# Reading an Interface: A Minibinder on a Head-Tail Connector Protein

The target is a head-tail connector protein from Eubacteriales; the sequence shown may be one domain of it.

Target sequence: MNISLDAVKSYCRIDGEEEDALLLSLVDAAKDYLEGAGVMEPEAEEPLYLLAVKALVLHYYDHRGLTESGAPGEIPGIRNAIVQLKLRATAARALEGLSWPTG

Starting binder sequence: SYDKAKERAIEKIEKAKEKGEKAWEKFKEKVMAILFEITDPNDEEEMRKLVDELFGADPEGQAEVLEKIAELMGLNEEEFEELLLVVLAN

Every structure and every outcome below comes from computation, and no laboratory measurement of binding stands behind any of them.

## The binder's last residue and the start of helix 3

What happens when the binder's last residue, Asn90, becomes glutamine in N90Q, a change that keeps the side chain polar and uncharged but makes it longer?

N90Q is favored by the calculation, by a plain margin, and joins the incumbent. The contacts do not say why: neither Asn90 nor Gln90 holds a lasting contact with the target. This is a gain to accept without a structural explanation.

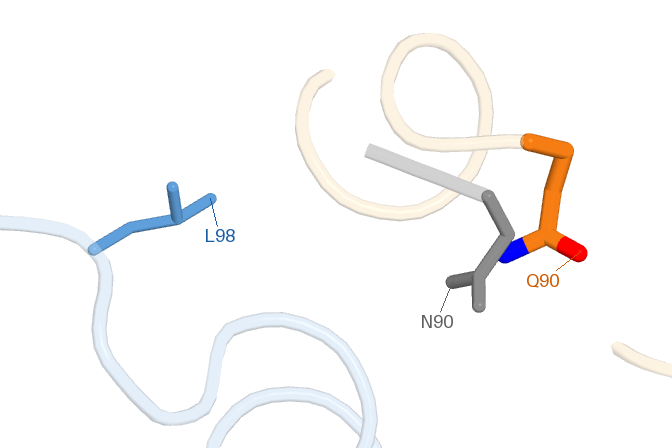
Close-up of N90Q, with the old side chain in gray, the new one in orange and the target's Leu98 in blue. In every panel, a dashed line is a polar contact in that particular model; some don't hold up in repeat predictions, and the text doesn't count them.

Asp43 sits in helix 3 of the binder. How does the design respond to D43I, which swaps a small acid for a branched, nonpolar side chain?

The predicted effect is strongly negative, and the incumbent keeps Asp43. That aspartate only grazes the target's Arg79, yet with Ile43 the model no longer settles on a dependable placement of the binder. One likely factor is charge: isoleucine offers nothing to attract a positively charged arginine.

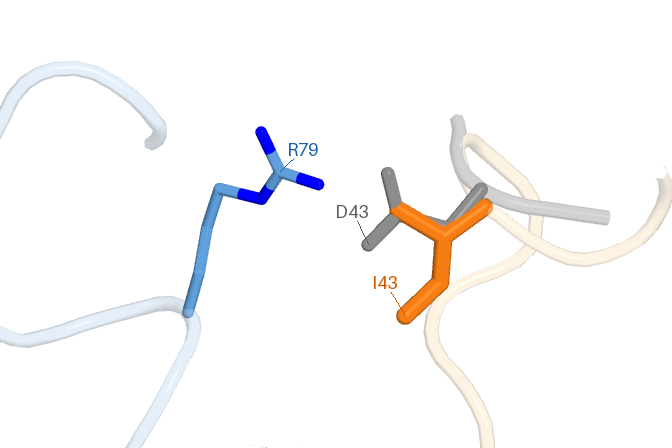
Close-up of D43I, with the target's Arg79 drawn.

Would D43E fare differently, given that glutamate keeps the negative charge and adds only a little length?

It is computed to be highly unfavorable as well, so Asp43 stays. The slight contact between Asp43 and the target's Arg79 is gone, and Glu43 makes no lasting contact of its own. Since the charge is preserved here, charge alone cannot account for what position 43 needs; the shorter acid seems to suit the site better.

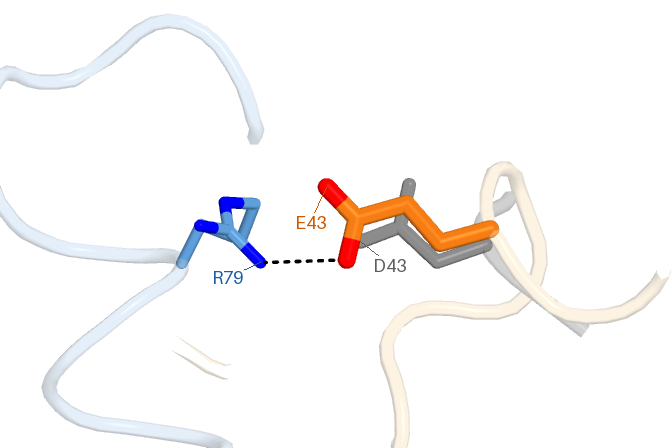
Close-up of D43E, with the target's Arg79 drawn.

## The end of helix 2 and the face of helix 5

Ile38 lies at the end of the binder's helix 2. What does I38E do, placing a charged side chain where a nonpolar one was?

I38E is predicted to diminish binding by a wide margin, and it is not carried forward. Ile38 nestles against the target's Val83, Lys86, Leu87 and Thr90, while its backbone hydrogen-bonds to Lys86. With Glu38, no trustworthy arrangement of the two chains emerges. A charged group is probably a poor replacement for a nonpolar one beside valine and leucine.

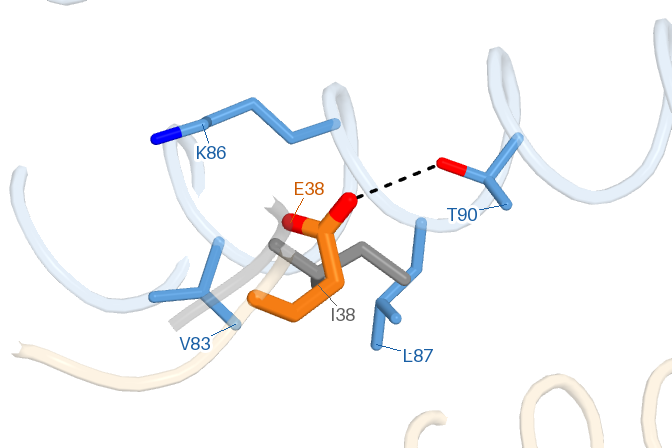
Close-up of I38E, with the target's Val83, Lys86, Leu87 and Thr90 drawn.

On the binder's helix 5, E79M trades an acid for a nonpolar side chain of similar length. Does the trade pay?

The calculation disfavors it, plainly though not drastically, and Glu79 remains in the incumbent. Glu79 both hydrogen-bonds to the target's Gln84 and rests against it; Met79 keeps only the resting contact. Elsewhere, the binder's Asp43 gains a salt bridge with the target's Arg79, but the overall prediction still falls. A polar side chain may simply be the better neighbor for a polar glutamine.

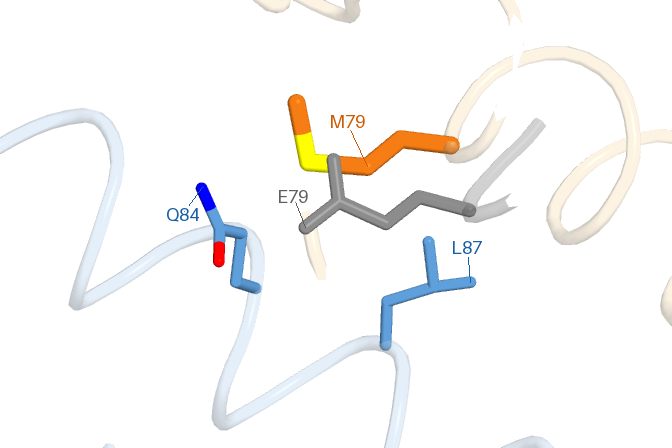
Close-up of E79M, with the target's Gln84 and Leu87 drawn.

Further along helix 5 is Leu83. Can the binder accommodate L83W, which puts a much larger aromatic side chain there?

For L83W the predicted effect is negative, and large, so the incumbent keeps its leucine. Leu83 sits against the target's Leu87, one nonpolar side chain meeting another. Trp83 is nonpolar for the most part too, but the model can no longer place the complex with any certainty. Size is the likelier problem: the space that holds a leucine may not admit a tryptophan.

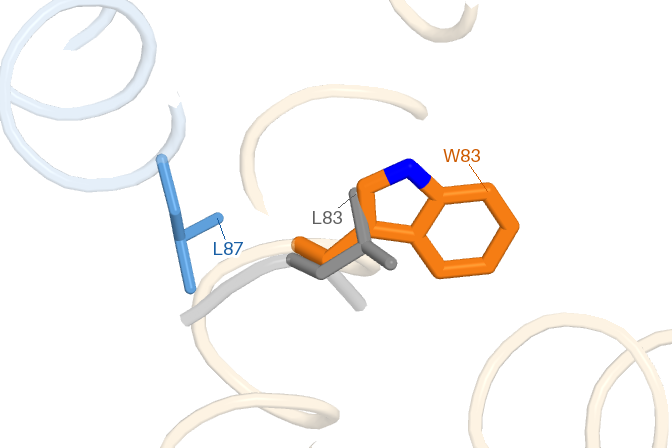
Close-up of L83W, with the target's Leu87 drawn.

Next to it in helix 5 is Glu82. What follows from E82L, which removes a charge and leaves a nonpolar side chain?

E82L is predicted to boost binding, a plain improvement, and the incumbent now carries Leu82 along with Gln90. Glu82 touches only the target's Ala91, whereas Leu82 reaches both Ala91 and Leu87. The inference is straightforward: a nonpolar side chain is a better match for these two nonpolar neighbors than an acid is.

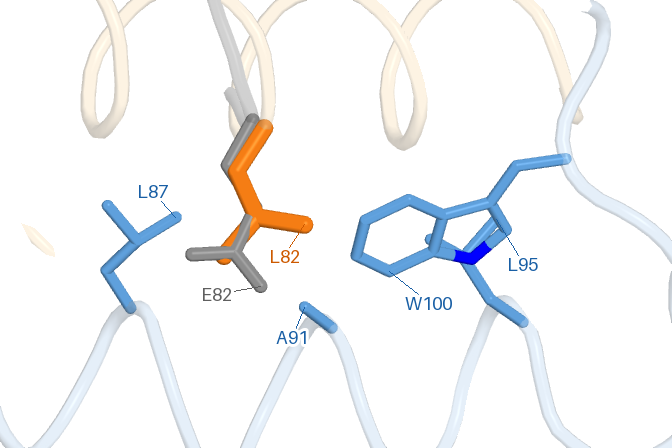
Close-up of E82L, with the target's Leu87, Ala91, Leu95 and Trp100 drawn.

## The loop after helix 2 and the far end of helix 5

Asp40 belongs to the loop that follows the binder's helix 2. How much does its charge matter, if D40N replaces it with a neutral side chain of nearly the same size?

D40N is computed to be unfavorable, by a plain margin, and the incumbent is unchanged. Asp40 lies against the target's Arg79 and forms a salt bridge with it. Asn40 has no charge to offer, and it makes only faint contact with Arg79 and Val83. Losing the attraction between opposite charges probably explains much of the drop.

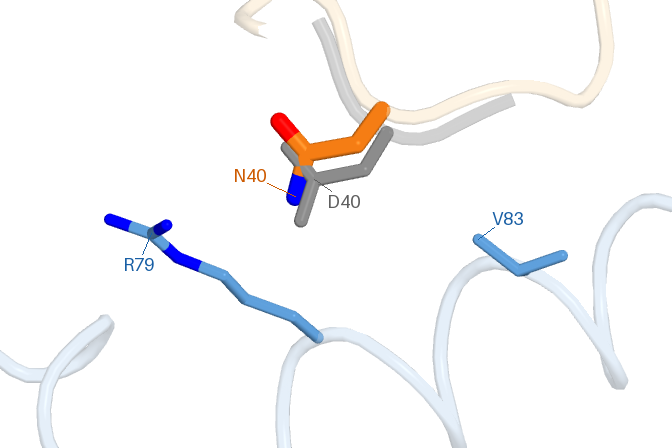
Close-up of D40N, with the target's Arg79 and Val83 drawn.

Val86 is in helix 5, near the binder's C-terminus. What does V86G reveal, since glycine takes the side chain away altogether?

The calculation strongly disfavors this mutation, and Val86 stays. The valine covers the target's Ala91, Ala94 and Leu95, all nonpolar. Gly86 has no side chain with which to cover them, and the predicted complex loses any reliable geometry. The missing nonpolar surface is a reasonable explanation.

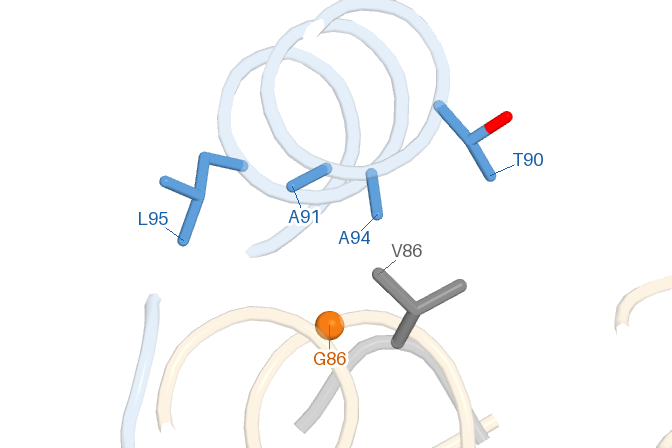
Close-up of V86G, with the target's Thr90, Ala91, Ala94 and Leu95 drawn.

Two mutations now arrive together, L82E/V86I: one returns glutamate to position 82, and the other enlarges the nonpolar side chain at position 86. What is their joint effect?

Together they are predicted to diminish binding severely, and neither is kept. Leu82 touches the target's Leu87 and Ala91; Glu82 retains only Ala91. Val86 covers Ala91, Ala94 and Leu95, while Ile86 meets Thr90 and Ala91 instead. The binder as a whole also shifts on the target. Because the two changes come as a pair, the loss cannot be assigned to either one.

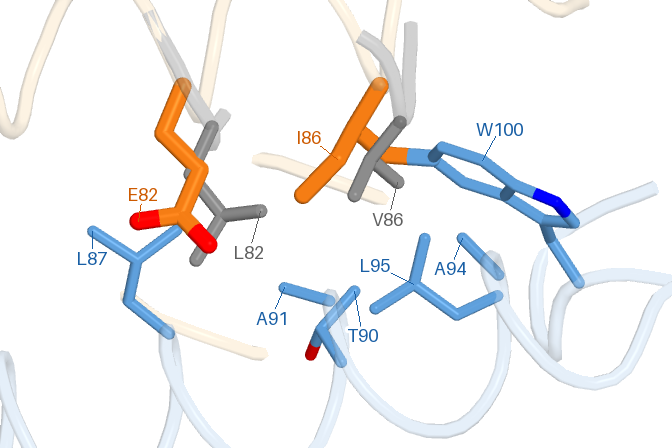
Close-up of L82E/V86I, with the target's Leu87, Thr90, Ala91, Ala94, Leu95 and Trp100 drawn.

Back in the loop after helix 2, Thr39 has a small polar side chain. Does the loop tolerate T39F, with its bulky aromatic ring?

T39F has a large negative predicted effect, and the incumbent retains Thr39. The threonine's backbone, not its side chain, hydrogen-bonds to the target's Lys86. With Phe39 that bond disappears and no lasting contact replaces it. The bulk of the ring may disturb how the loop sits, though the contacts show only the loss itself.

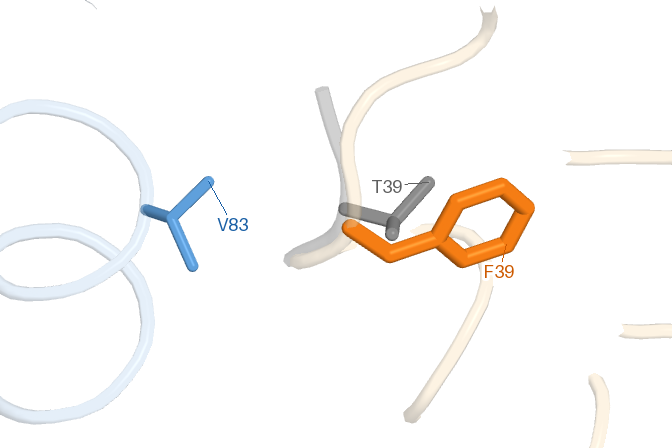
Close-up of T39F, with the target's Val83 drawn.

## From helix 4 to the binder's C-terminus

M73A/A89L shrinks a side chain in helix 4 and enlarges one near the end of helix 5. How does this pair fare?

It is strongly disfavored by the calculation, and the incumbent keeps both Met73 and Ala89. Met73 leans on the target's Val83, and Ala89 makes light contact with Ala94 and Leu95. After the double change, the model gives no placement firm enough to interpret at either position. Lost bulk at 73 and added bulk at 89 are both possible causes, and this trial cannot separate them.

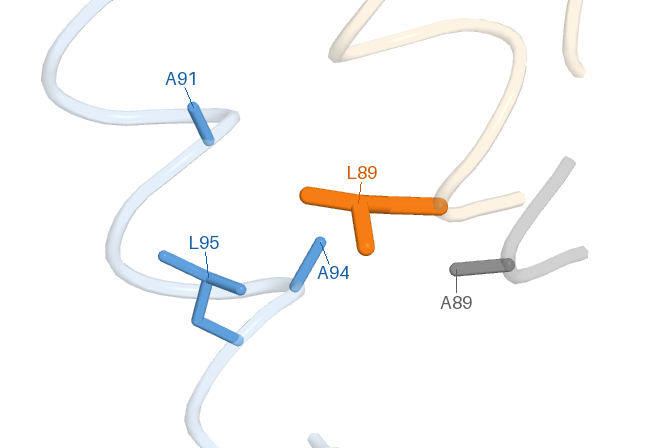
Close-up of A89L, from the pair M73A/A89L, with the target's Ala91, Ala94 and Leu95 drawn.

## The loop and the helix ends, revisited

If a negative charge is useful at position 40, is D40E, a slightly longer acid in the same loop, an equal substitute?

Not according to the calculation: D40E is plainly unfavorable, and Asp40 stays. The contacts alone do not explain this, because Glu40, like Asp40, rests against the target's Arg79 and forms a salt bridge with it. The remaining difference is length, so the shorter acid may fit the loop better, but that is only an inference.

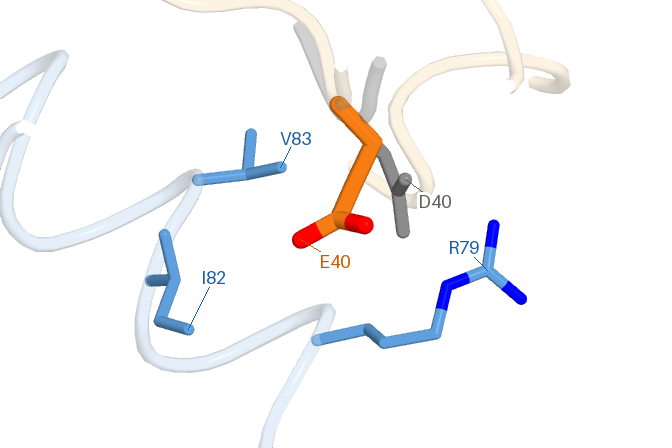
Close-up of D40E, with the target's Arg79, Ile82 and Val83 drawn.

Glycine is one extreme at position 86 in helix 5. What about the other, V86W, with a side chain far larger than valine?

Binding is predicted to diminish greatly, so Val86 holds its place. Its contacts with the target's Ala91, Ala94 and Leu95 give way to a prediction too uncertain to read. Tryptophan is probably too big for the room available, just as glycine leaves too little to fill it.

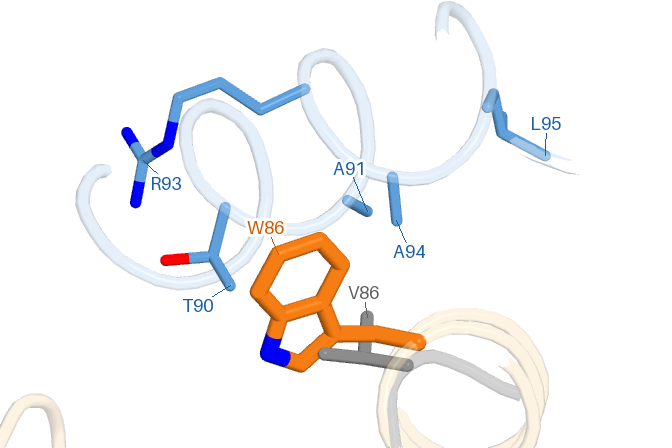
Close-up of V86W, with the target's Thr90, Ala91, Arg93, Ala94 and Leu95 drawn.

At the end of helix 2, I38S offers a small, uncharged, polar side chain. Is it easier to accept than the charged glutamate was?

There is no sign of that: I38S is also computed to be highly unfavorable, and Ile38 remains. The isoleucine's contacts with the target's Val83, Lys86, Leu87 and Thr90, and its backbone hydrogen bond to Lys86, are not recovered in any dependable model. As serine carries no charge, the shared weakness of the two replacements is more likely the lost nonpolar surface.

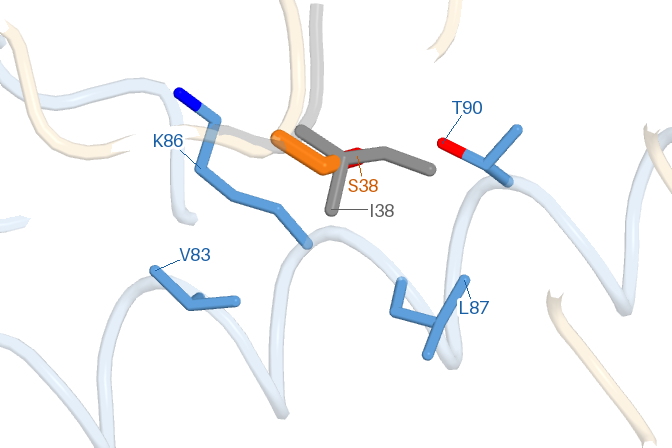
Close-up of I38S, with the target's Val83, Lys86, Leu87 and Thr90 drawn.

K26E/E79N reverses a charge in helix 2 and, in helix 5, replaces an acid with a shorter neutral polar side chain. What does the pair do?

The predicted effect is positive, by a plain margin, and both mutations enter the incumbent, which now has Glu26, Asn79, Leu82 and Gln90. The contacts offer no clear reason. Position 26 has no lasting contact with the target before or after. Glu79 rests against the target's Gln84, while Asn79 touches Gln84 and Leu87 only lightly. The gain belongs to the pair, and neither half can claim it.

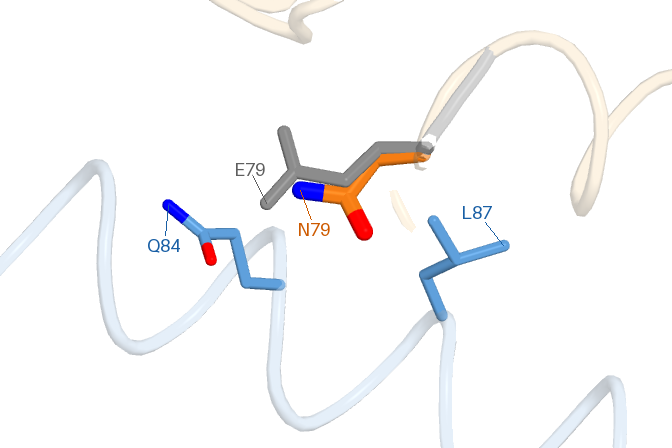
Close-up of E79N, from the pair K26E/E79N, with the target's Gln84 and Leu87 drawn.

Also in helix 2, K30R exchanges one positively charged side chain for another. Does the design notice?

Hardly: the calculation neither favors nor disfavors K30R to any meaningful degree, and the incumbent keeps Lys30. Neither lysine nor arginine holds a lasting contact with the target here, and the charge is the same, so a neutral result is unsurprising.

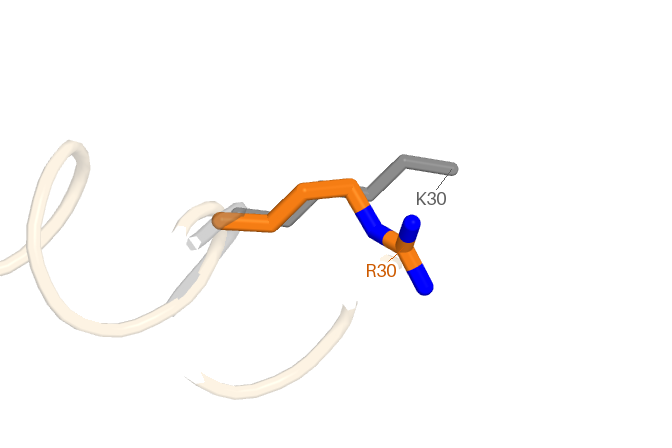
Close-up of K30R, with no target residue near enough to be drawn.

N79Q lengthens the side chain at position 79 in helix 5 while keeping it polar and neutral. Does the extra reach help?

The predicted effect is essentially nil, and Asn79 stays in the incumbent. Yet the contacts do change: Asn79 only brushes the target's Gln84 and Leu87, whereas Gln79 hydrogen-bonds to Gln84 and lies against it. An added contact in a model, then, need not bring a better predicted outcome.

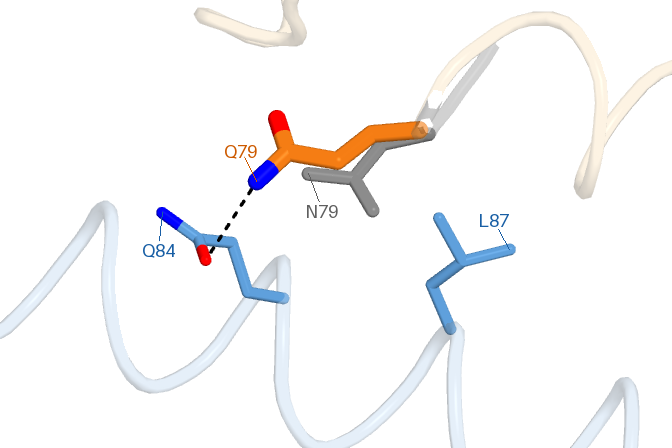
Close-up of N79Q, with the target's Gln84 and Leu87 drawn.

## The best design

The best design overall is the incumbent left standing, the starting binder with K26E, E79N, E82L and N90Q. It is predicted to be far better than the start, with a confidently modelled interface.

Best binder sequence: SYDKAKERAIEKIEKAKEKGEKAWEEFKEKVMAILFEITDPNDEEEMRKLVDELFGADPEGQAEVLEKIAELMGLNEENFELLLLVVLAQ

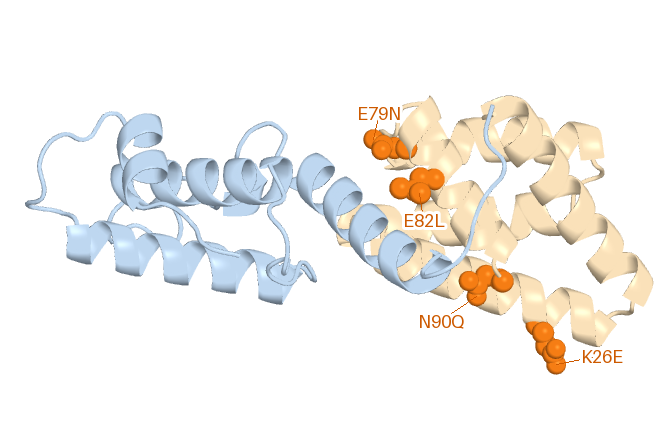
The whole final complex, with the target in pale blue, the binder in pale orange and the side chains that differ from the start as orange spheres.

## What this target wants from a binder

The predictions favor a nonpolar core flanked by well-placed charges. At the end of helix 2, position 38 calls for a sizeable nonpolar side chain against the target's Val83, Leu87 and Thr90; glutamate and serine both fail there in the calculation. On helix 5, leucine at 82 is preferred to glutamate, leucine at 83 to tryptophan, and valine at 86 to either glycine or tryptophan. Isoleucine at 86 remains unresolved, since it was tried only alongside L82E.

Near the target's Arg79, aspartate is the favored choice at both 40 and 43. Neutral replacements do worse, and so does glutamate, so a negative charge is not enough by itself. Between these positions, Thr39 supplies a backbone hydrogen bond to the target's Lys86, and a bulky phenylalanine there is best avoided. Glu37 is untested, but in the final model it forms a salt bridge with the target's Arg93 and hydrogen bonds to Lys86 and Thr90, which is good reason to leave it alone.

Position 79 seems to prefer a polar side chain: methionine is disfavored, while asparagine and glutamine come out even. Met73 and Ala89 are best kept together, because the one trial that changed both cannot show which matters. Away from the contacts, N90Q helps for reasons the model does not reveal, K26E is supported only as E79N's partner, and lysine and arginine are interchangeable at 30.